# Shaping a minibinder against a streptococcal PIG-L family deacetylase

How does a small protein cover greasy side chains when charged ones lie right beside them? A mostly helical site on the target, a PIG-L family deacetylase from Streptococcus, poses this problem: its leucines, isoleucines and valine sit among lysines, glutamates and arginine, which are costly to take out of water without a partner.

Target sequence: MVMSDNTKYIFLSPHLDDAIFSCGDYISKLTSEGEIVLVITIFSGYPLSQQLQPSAKQFHKLCNLGKYPIEERKKEDRLACERLQCDFRHLSYYECLYRKDRNGNFLYRHIYSELKNEDTLKNDIIKELLMHLDDKCVVYCPLSLGDHVDHVFVNSIGRALEFMRYKVIYYEDFPYVSDSSMVSYMGKTKELKMYQEELDEKHYIDRISSILCYKSQILIIWKSVEKLLNNIKELYLRNGAAYSIRFWIKK

Starting binder, 89 residues: MAREELEEELERVREEFDETQKELLDVLREQKNNEEFLRELVRIFNRFFDAEAEVNRIEDEDERLRRLIEAKRDLDRELREFIRRWRNR

Structure prediction before any mutation:
Amino acid sequence: MVMSDNTKYIFLSPHLDDAIFSCGDYISKLTSEGEIVLVITIFSGYPLSQQLQPSAKQFHKLCNLGKYPIEERKKEDRLACERLQCDFRHLSYYECLYRKDRNGNFLYRHIYSELKNEDTLKNDIIKELLMHLDDKCVVYCPLSLGDHVDHVFVNSIGRALEFMRYKVIYYEDFPYVSDSSMVSYMGKTKELKMYQEELDEKHYIDRISSILCYKSQILIIWKSVEKLLNNIKELYLRNGAAYSIRFWIKK
Amino acid sequence: MAREELEEELERVREEFDETQKELLDVLREQKNNEEFLRELVRIFNRFFDAEAEVNRIEDEDERLRRLIEAKRDLDRELREFIRRWRNR
Repeated sequence: MVMSDNTKYIFLSPHLDDAIFSCGDYISKLTSEGEIVLVITIFSGYPLSQQLQPSAKQFHKLCNLGKYPIEERKKEDRLACERLQCDFRHLSYYECLYRKDRNGNFLYRHIYSELKNEDTLKNDIIKELLMHLDDKCVVYCPLSLGDHVDHVFVNSIGRALEFMRYKVIYYEDFPYVSDSSMVSYMGKTKELKMYQEELDEKHYIDRISSILCYKSQILIIWKSVEKLLNNIKELYLRNGAAYSIRFWIKK
Repeated sequence: MAREELEEELERVREEFDETQKELLDVLREQKNNEEFLRELVRIFNRFFDAEAEVNRIEDEDERLRRLIEAKRDLDRELREFIRRWRNR
């Protein structure tokens, strides 16, 4: 028996961690209220070839990951989603530093490169995502603060879904939002309107607990517990409430 | 206390706190799934962040430094005691 009248909340995550890092407190609120939440990670595939370009090799070394780094990161993501009581799906598309053109050349040397034309990949991803969507779902998509190629890519997917008349809400990429210039922030938000969701201390604690599941990422992103906690607190202070999250929506 | 003495004291407090944070990371690896642990840790840091916010509004730089040193020492003391309690469990 299918009970299809409930809203399904779908969070698009470029990589294993992004949606949880950015929205873990709100996801906790939704699941504690009995809502159905699905976190879909787009770029969680791993190429069988071990011919990695230098920037990818450096990333593996910094994360202290073994021969199959994506499997450890998938385990971390599963644990975080289990803690938040949400469902998850790991798609098999490759992160930007692994992607190659038809000639076998790497498309991107750096994660902040300008997004190139990858229409076939974008169409394949959208086709797969549509299998999870219906007319009652709400899709949460990164605003692409920080300009990581894959965040920009997933933002463009959200824009396409919005054009297709799905309800799309944009979340602020954490921790990139803390370091984004006002010009970049205004540029990313100029045709959107802001709203805030109120949260409580339980949601905040759950966000922290879920972020800590990503042990391979924490030391790269934050050097200390103080830095992580301060970054989150400063966002709540910016929002003008003890616990709250900012979202962006068309108009 | 002269400005130079305050700056030296702040640096000593920062170095002591760096050691405390290393110990905290060790306990954190063992307790990251423990809600009670995380709630207490968050409360300790929130007290410090609130104190720091008040200190940052002080216009007199020497008084601001003195109060910052006090706030950091309070945080370090609370964290060392917190770490000791959770390591003994």

All structures here, and all verdicts on binding, are computed rather than measured. Each variant is built on and compared with the reference, the best design so far, which is initially the starting binder. Edited residues always belong to the binder.

## Helix 2 and its neighbours

Binder Arg39 pairs with target Glu201 and rests on Ile205, while binder Phe49 lies against target Leu229, Asn230 and Lys233. What do Arg39Met and Phe49Asp do to predicted affinity?

They lower it sharply, and no reliable pose emerges. Losing a salt bridge and putting a charge in place of a packed ring could both contribute.

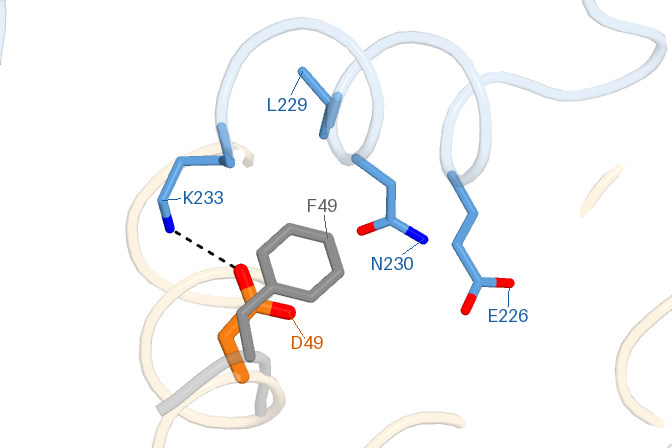
Phe49Asp beside target Leu229, Asn230 and Lys233, with the old side chain gray, the new one orange and target residues blue. The close-ups each come from a single predicted structure, whose polar contacts are dashed; the description keeps to bonds found in a majority of the models.

Binder Leu24 contacts target Val225, and binder Asn46 grazes target Lys233. Do Leu24Val and Asn46Met compromise modelled binding?

Yes, they do, and the binder can no longer be placed with confidence. Valine may be too short to reach its partner, but the methionine could equally be responsible.

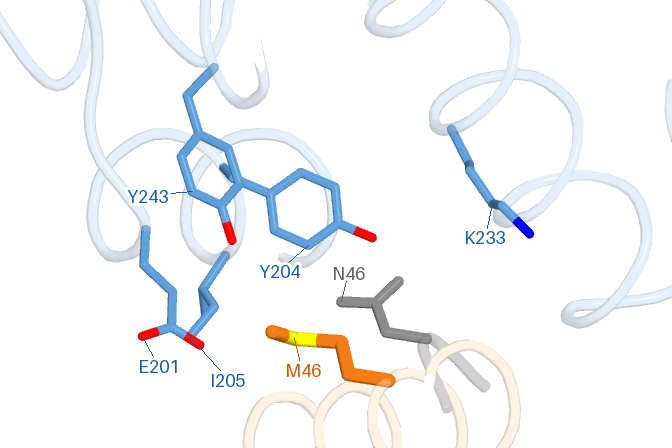
Asn46Met near target Tyr204, Ile205 and Lys233.

Binder Gln21 skims target Ser224, Val225 and Glu226, the last of which pairs with binder Lys72. Is the target predicted to be bound less tightly after Gln21Glu and Lys72Leu?

No, about equally tightly. Glu21 hydrogen-bonds to the backbone of target Val225 and Glu226, which may offset the salt bridge lost with Leu72. Neither edit is kept.

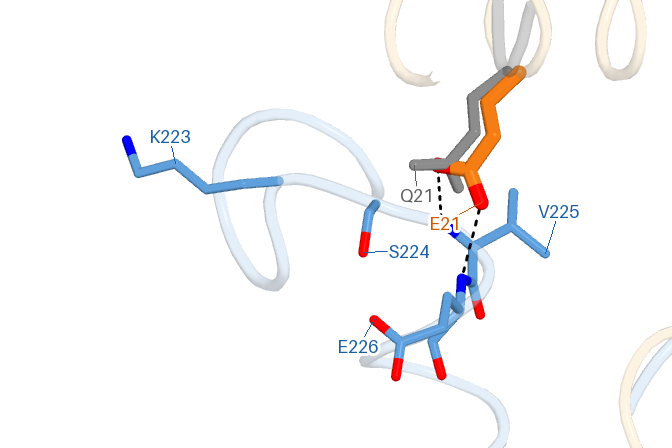
Gln21Glu by target Ser224, Val225 and Glu226, with the old binder overlaid on the new pose.

Binder Leu38 rests on target Ile205 and Ser209. Binder Lys32 only brushes target Arg83, Ser209 and Leu212, as binder Phe48 does target Glu226. Are Lys32Thr, Leu38Glu and Phe48Tyr deleterious to computed binding?

No, together they are neutral, and the reference stands. Glu38 pairs with target Arg83 and hydrogen-bonds to Ser209, perhaps balancing the loss of binder Arg39's salt bridge.

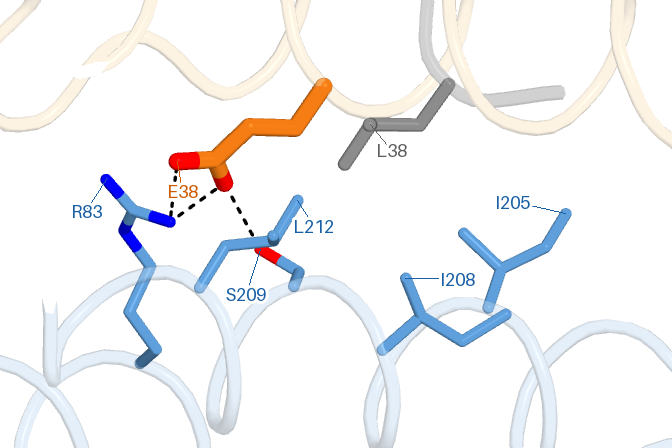
Leu38Glu among target Arg83, Ile205, Ser209 and Leu212.

## The end of helix 1

Binder Leu28 sits against target Leu212. What does Leu28Ala do to predicted affinity?

It raises it greatly, and this variant becomes the reference. Ala28 still touches Leu212, while binder Gln21 settles on target Ser224, binder Leu25 reaches target Leu219, and binder Asp26 pairs with target Lys215. Binder Phe49 and Asp50 let go of target Lys233. The smaller side chain probably lets helix 1 seat more closely along its length.

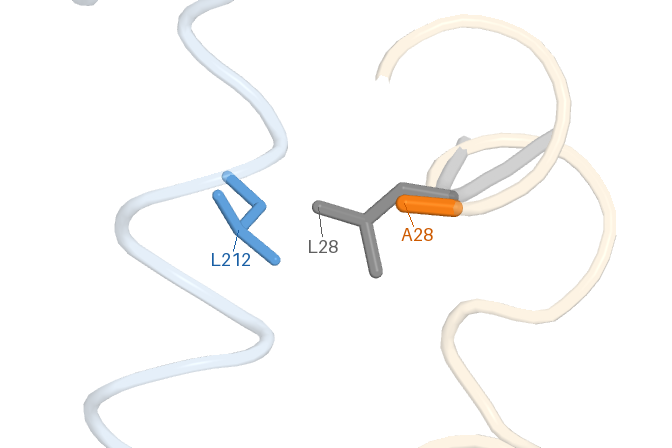
Leu28Ala at target Leu212, with the old binder overlaid on the new pose.

Binder Arg29 leans on target Leu79, close to the like charges of target Lys75 and Lys215. Does Arg29Lys compromise modelled binding?

Yes, severely. Lys29 gains a salt bridge to target Glu72, but binder Leu24 loses target Val225 and binder Lys32 loses target Arg83. Even a swap that preserves charge can apparently disturb packing elsewhere.

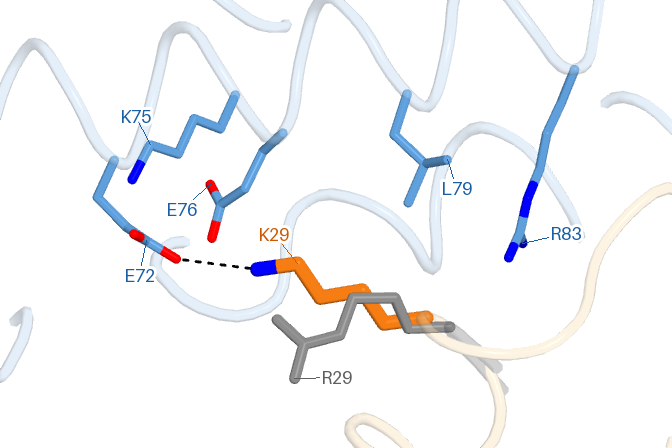
Arg29Lys near target Glu72, Lys75, Leu79 and Arg83.

## Helix 3 and the tail

Binder Lys72 forms a salt bridge with target Glu226. Is the target expected to be held less tightly after Lys72Asn?

Yes, far less tightly. The binder adopts a different pose, with Asn72 hydrogen-bonded to target Lys215. The missing bridge is an incomplete explanation, since the earlier variant containing Lys72Leu lost it without net harm.

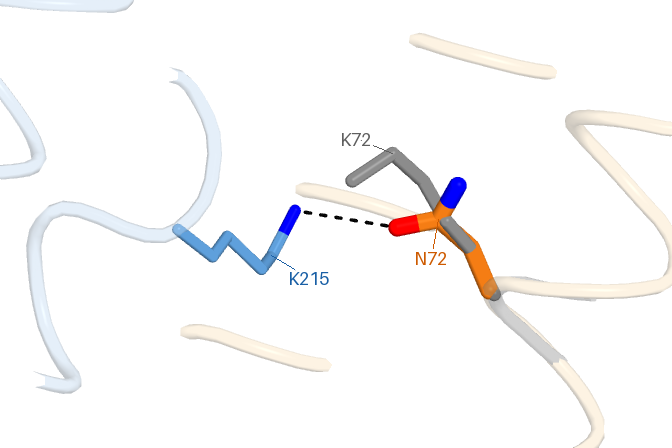
Lys72Asn and target Lys215, with the old binder overlaid on the new pose.

Binder Asn88, in the tail, makes no lasting contact with the target. Is Asn88Ala deleterious to predicted binding?

No, it is neutral, presumably because alanine also stays clear of the interface. The edit is not carried forward.

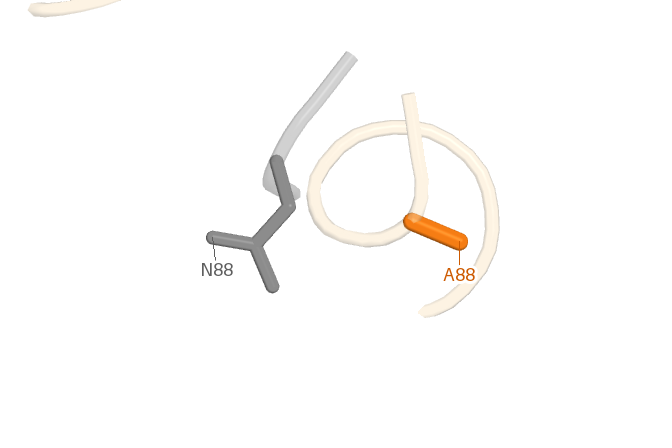
Asn88Ala, with the old binder overlaid on the new pose and no target residue near enough to draw.

## Helices 1 and 2 and the loop between them

In the reference, binder loop residue Lys32 touches target Leu79, Arg83 and Cys213, with backbone hydrogen bonds to Arg83 and Ser209. Binder Phe45 covers target Val225, Glu226 and Leu229. What do Lys32Asp and Phe45Lys do to computed affinity?

They lower it greatly. Asp32 pairs with target Arg83 and Lys45 with target Glu226, yet the pose shifts and helix 1 loses contacts with target Val225 and Lys215. New salt bridges seem a poor substitute for nonpolar packing here.

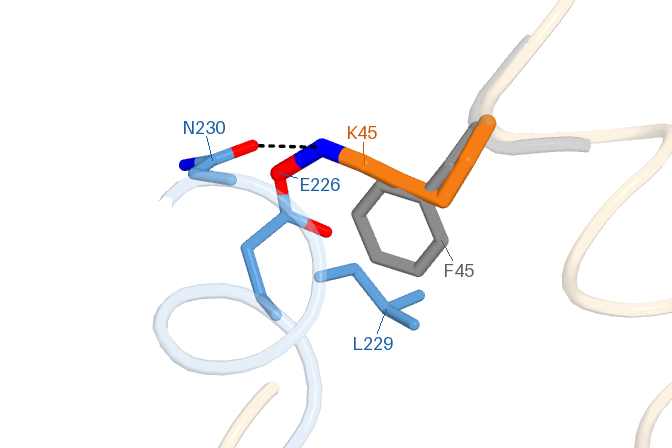
Phe45Lys by target Glu226, Leu229 and Asn230, with the old binder overlaid on the new pose.

Binder Leu25 nestles among target Lys215, Ile218, Leu219 and Val225, and binder Val42 meets target Tyr204. Do Leu25Met and Val42Asp compromise predicted binding?

Yes, badly, leaving no dependable pose. Burying an aspartate is a plausible cause, though its effect cannot be separated from that of the methionine.

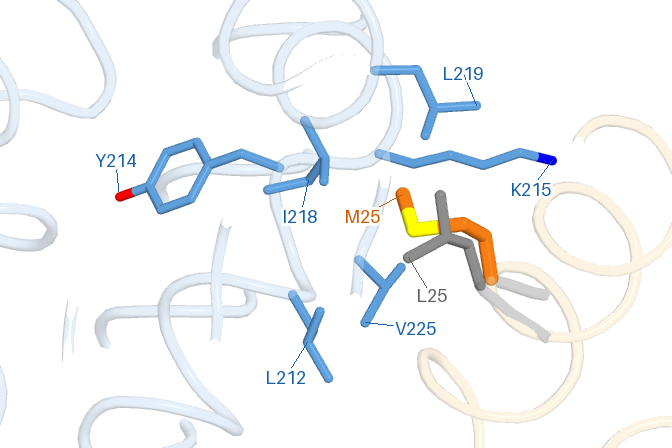
Leu25Met among target Lys215, Ile218, Leu219 and Val225, with the variant overlaid on the reference pose.

Binder Phe17 only just reaches target Glu226. Will the modelled binding be looser after Phe17Arg?

Yes, it is looser. Arg17 merely brushes target Ser224 and Glu226, forming no salt bridge. Farther along, binder Lys32 loses contacts with target Leu79, Arg83 and Ser209, which may outweigh hydrogen bonds gained elsewhere.

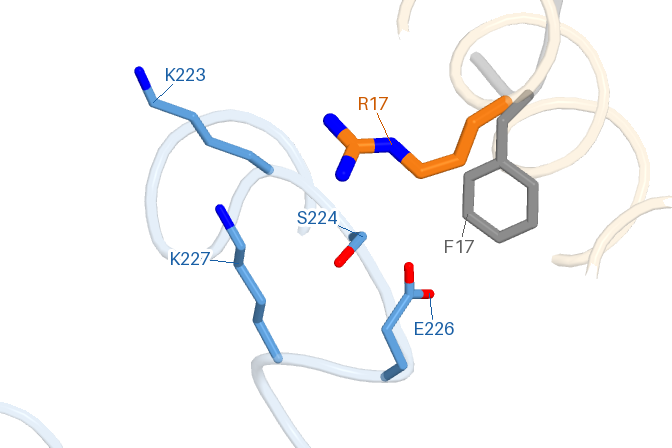
Phe17Arg near target Lys223, Ser224, Glu226 and Lys227.

Binder Leu41 lightly touches target Leu212. Is Leu41Ile deleterious to computed binding?

Yes, it is. Ile41 has no stable target contact, and binder Leu24 comes off target Val225. Branching nearer the backbone may alter how the binder's helices fit together.

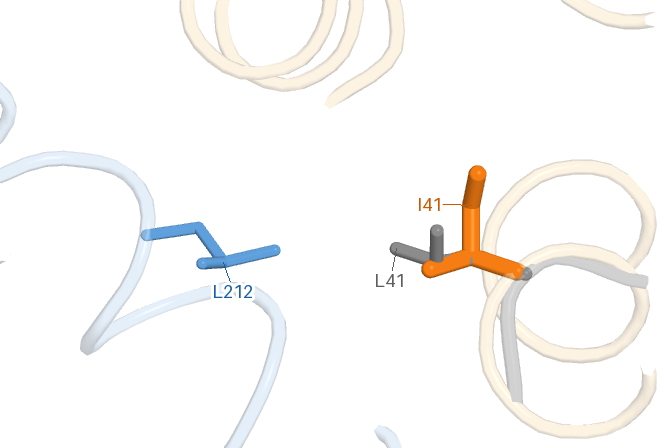
Leu41Ile beside target Leu212.

Binder Lys32 lies against target Leu79, Arg83 and Cys213, and binder Phe49 against target Glu226, Leu229 and Asn230. What do Lys32Asp and Phe49Leu do to predicted affinity?

Nothing meaningful, so the reference is unchanged. Asp32 grazes target Arg83, and Leu49 keeps the contacts with Glu226 and Asn230. This suggests that leucine can stand in for the ring, and that Phe45Lys was the more damaging edit when it accompanied Lys32Asp.

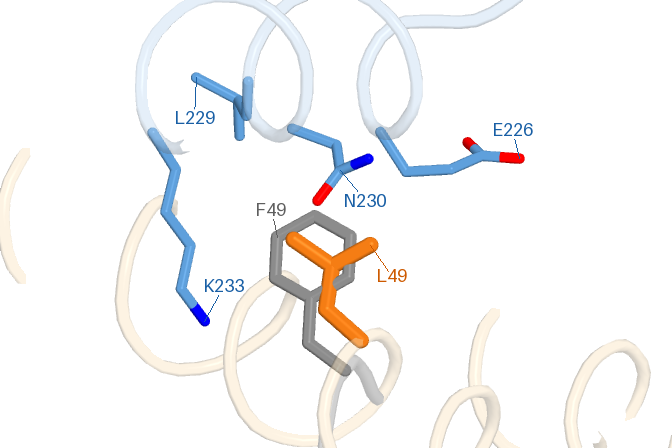
Phe49Leu beside target Glu226, Leu229, Asn230 and Lys233.

Binder Gln21 touches target Ser224 and hydrogen-bonds to the Val225 backbone, binder Leu41 skims target Leu212, and binder Lys72 pairs with target Glu226. Do Gln21Glu, Leu41Met and Lys72Tyr compromise modelled binding?

Yes, they weaken it. Glu21 bonds to the backbone of target Val225 and Glu226, and Met41 meets target Leu212, but Tyr72 hardly reaches Glu226. Binder Ala28 also leaves Leu212, and contacts with target Leu79 disappear, so local gains may come at the expense of helix 1's seating.

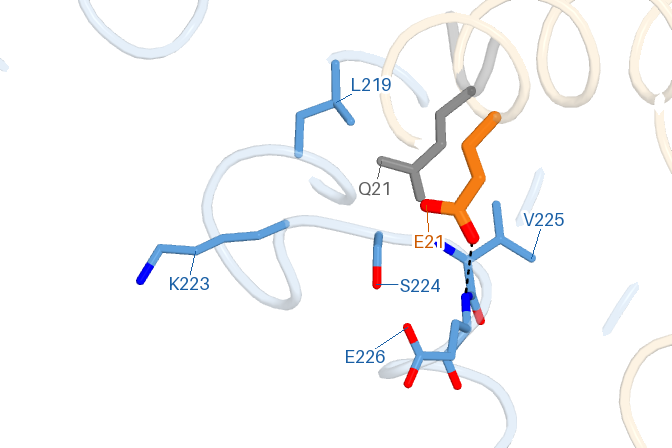
Gln21Glu by target Ser224, Val225 and Glu226.

While binder Gln21 engages target Ser224 and Val225, binder Asp26 and Arg39 form salt bridges with target Lys215 and Glu201, respectively. Is the target predicted to be bound less tightly after Gln21Trp, Asp26Gln and Arg39Gln?

Yes, much less tightly, with no trustworthy pose. The bulky tryptophan, the removal of both charges, or their combination could be responsible.

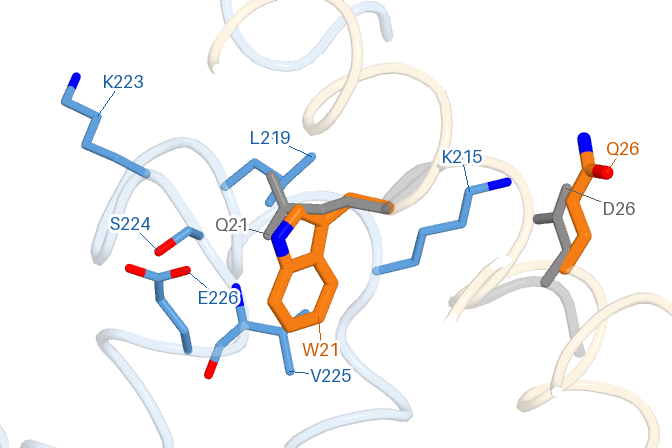
Gln21Trp and Asp26Gln near target Lys215, Ser224 and Val225, with the variant overlaid on the reference pose.

Binder Asp26 pairs with target Lys215. Is Asp26Tyr, on its own, deleterious to computed binding?

Yes, strongly. Tyr26 finds no steady partner, and binder Ala28 loses target Leu212. In this reference, the aspartate probably helps to position helix 1 in a way that tyrosine cannot.

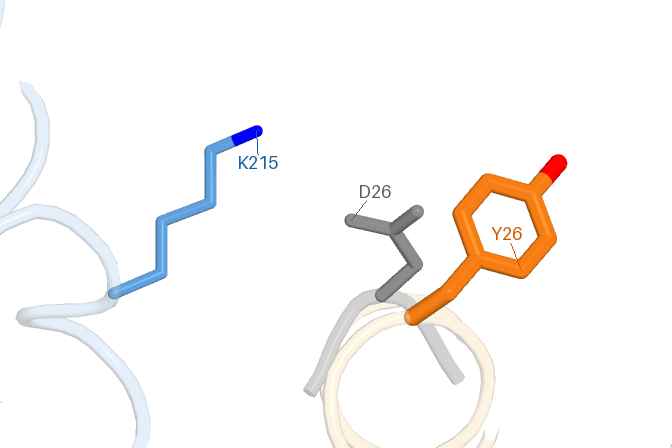
Asp26Tyr beside target Lys215.

Binder Arg29 rests on target Leu79 near the positive Lys75 and Lys215, and binder Phe45 covers target Val225, Glu226 and Leu229. What do Arg29Tyr and Phe45Ile do to predicted affinity?

They raise it, and both enter the reference. Tyr29 lies against target Leu79, Cys213 and Lys215, while Ile45 keeps the phenylalanine's partners. Replacing a repelled charge with a ring is a likely benefit, though neither edit is tested alone. The gain comes despite the loss of binder Lys72's salt bridge.

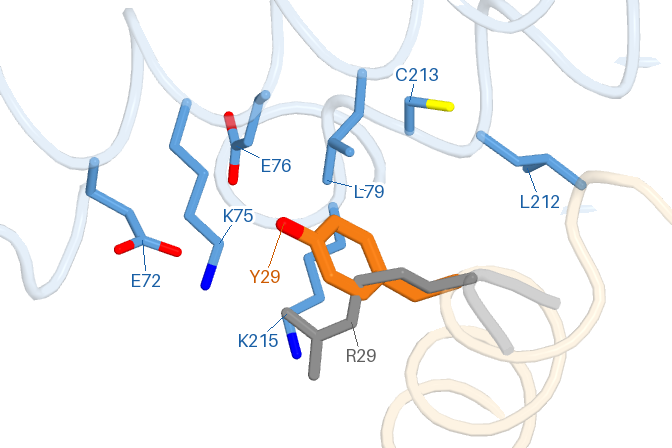
Arg29Tyr among target Lys75, Leu79, Cys213 and Lys215.

Binder Tyr29 now contacts target Leu79, Cys213 and Lys215, binder Asn33 brushes target Arg83, and binder Ile45 meets target Val225, Glu226 and Leu229. Do Tyr29Phe, Asn33Asp and Ile45Phe compromise modelled binding?

They don't; they strengthen it, and this variant becomes the reference. Phe29 settles against target Leu212, Lys215 and Ile218, Asp33 forms a salt bridge with target Arg83, and the restored Phe45 covers the same patch. Greasier packing and the new charge pair may together outweigh the loss of binder Asp26's bridge and some of Leu25's contacts.

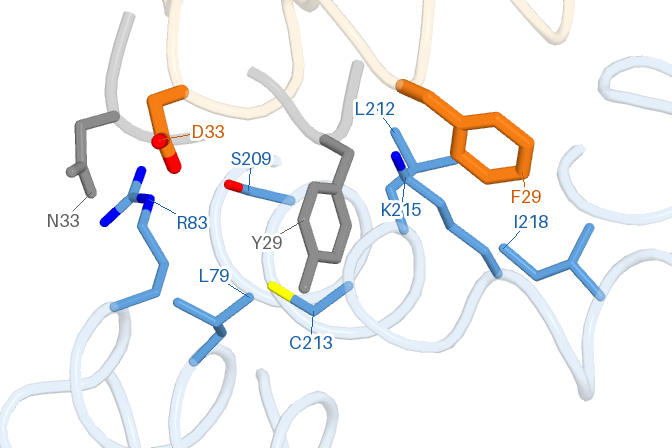
Tyr29Phe and Asn33Asp near target Arg83, Leu212, Lys215 and Ile218.

## The whole interface

The best design overall carries Leu28Ala, Arg29Phe and Asn33Asp relative to the start. It is predicted to bind far better than the starting binder, through a confidently modelled interface.

Final sequence: MAREELEEELERVREEFDETQKELLDVAFEQKDNEEFLRELVRIFNRFFDAEAEVNRIEDEDERLRRLIEAKRDLDRELREFIRRWRNR

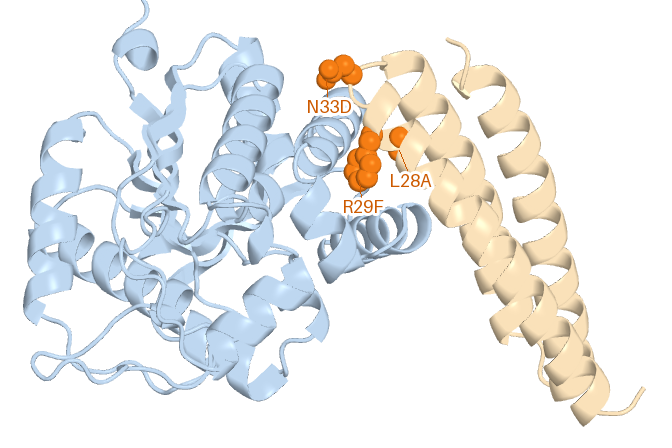
The final complex, with the target pale blue, the binder pale orange and side chains that differ from the start as orange spheres.

The predictions favor a nonpolar face built from helices 1 and 2. On helix 1, that means a small residue at position 28 against target Leu212, an uncharged aromatic ring at 29, and leucines at 24 and 25 facing target Val225 and Ile218. On helix 2, it means leucine at 41, valine at 42 against target Tyr204, and sizeable hydrophobic side chains at 45 and 49 around target Leu229. Several of these preferences rest on grouped edits.

Around that face, the favored design places polar partners: binder Gln21 by target Ser224 and Glu226, binder Asp33 opposite target Arg83, and binder Arg39 opposite target Glu201. Binder Asp26 and Lys72 are worth retaining because single replacements fare poorly, although neither salt bridge persists in the final model.

The predictions argue against charges at binder positions 42, 45 and 49, a positive side chain at 29, and bulk at 26 or 28, as well as arginine at 17 and isoleucine at 41. They also give little reward to a new salt bridge that comes at the cost of packing elsewhere.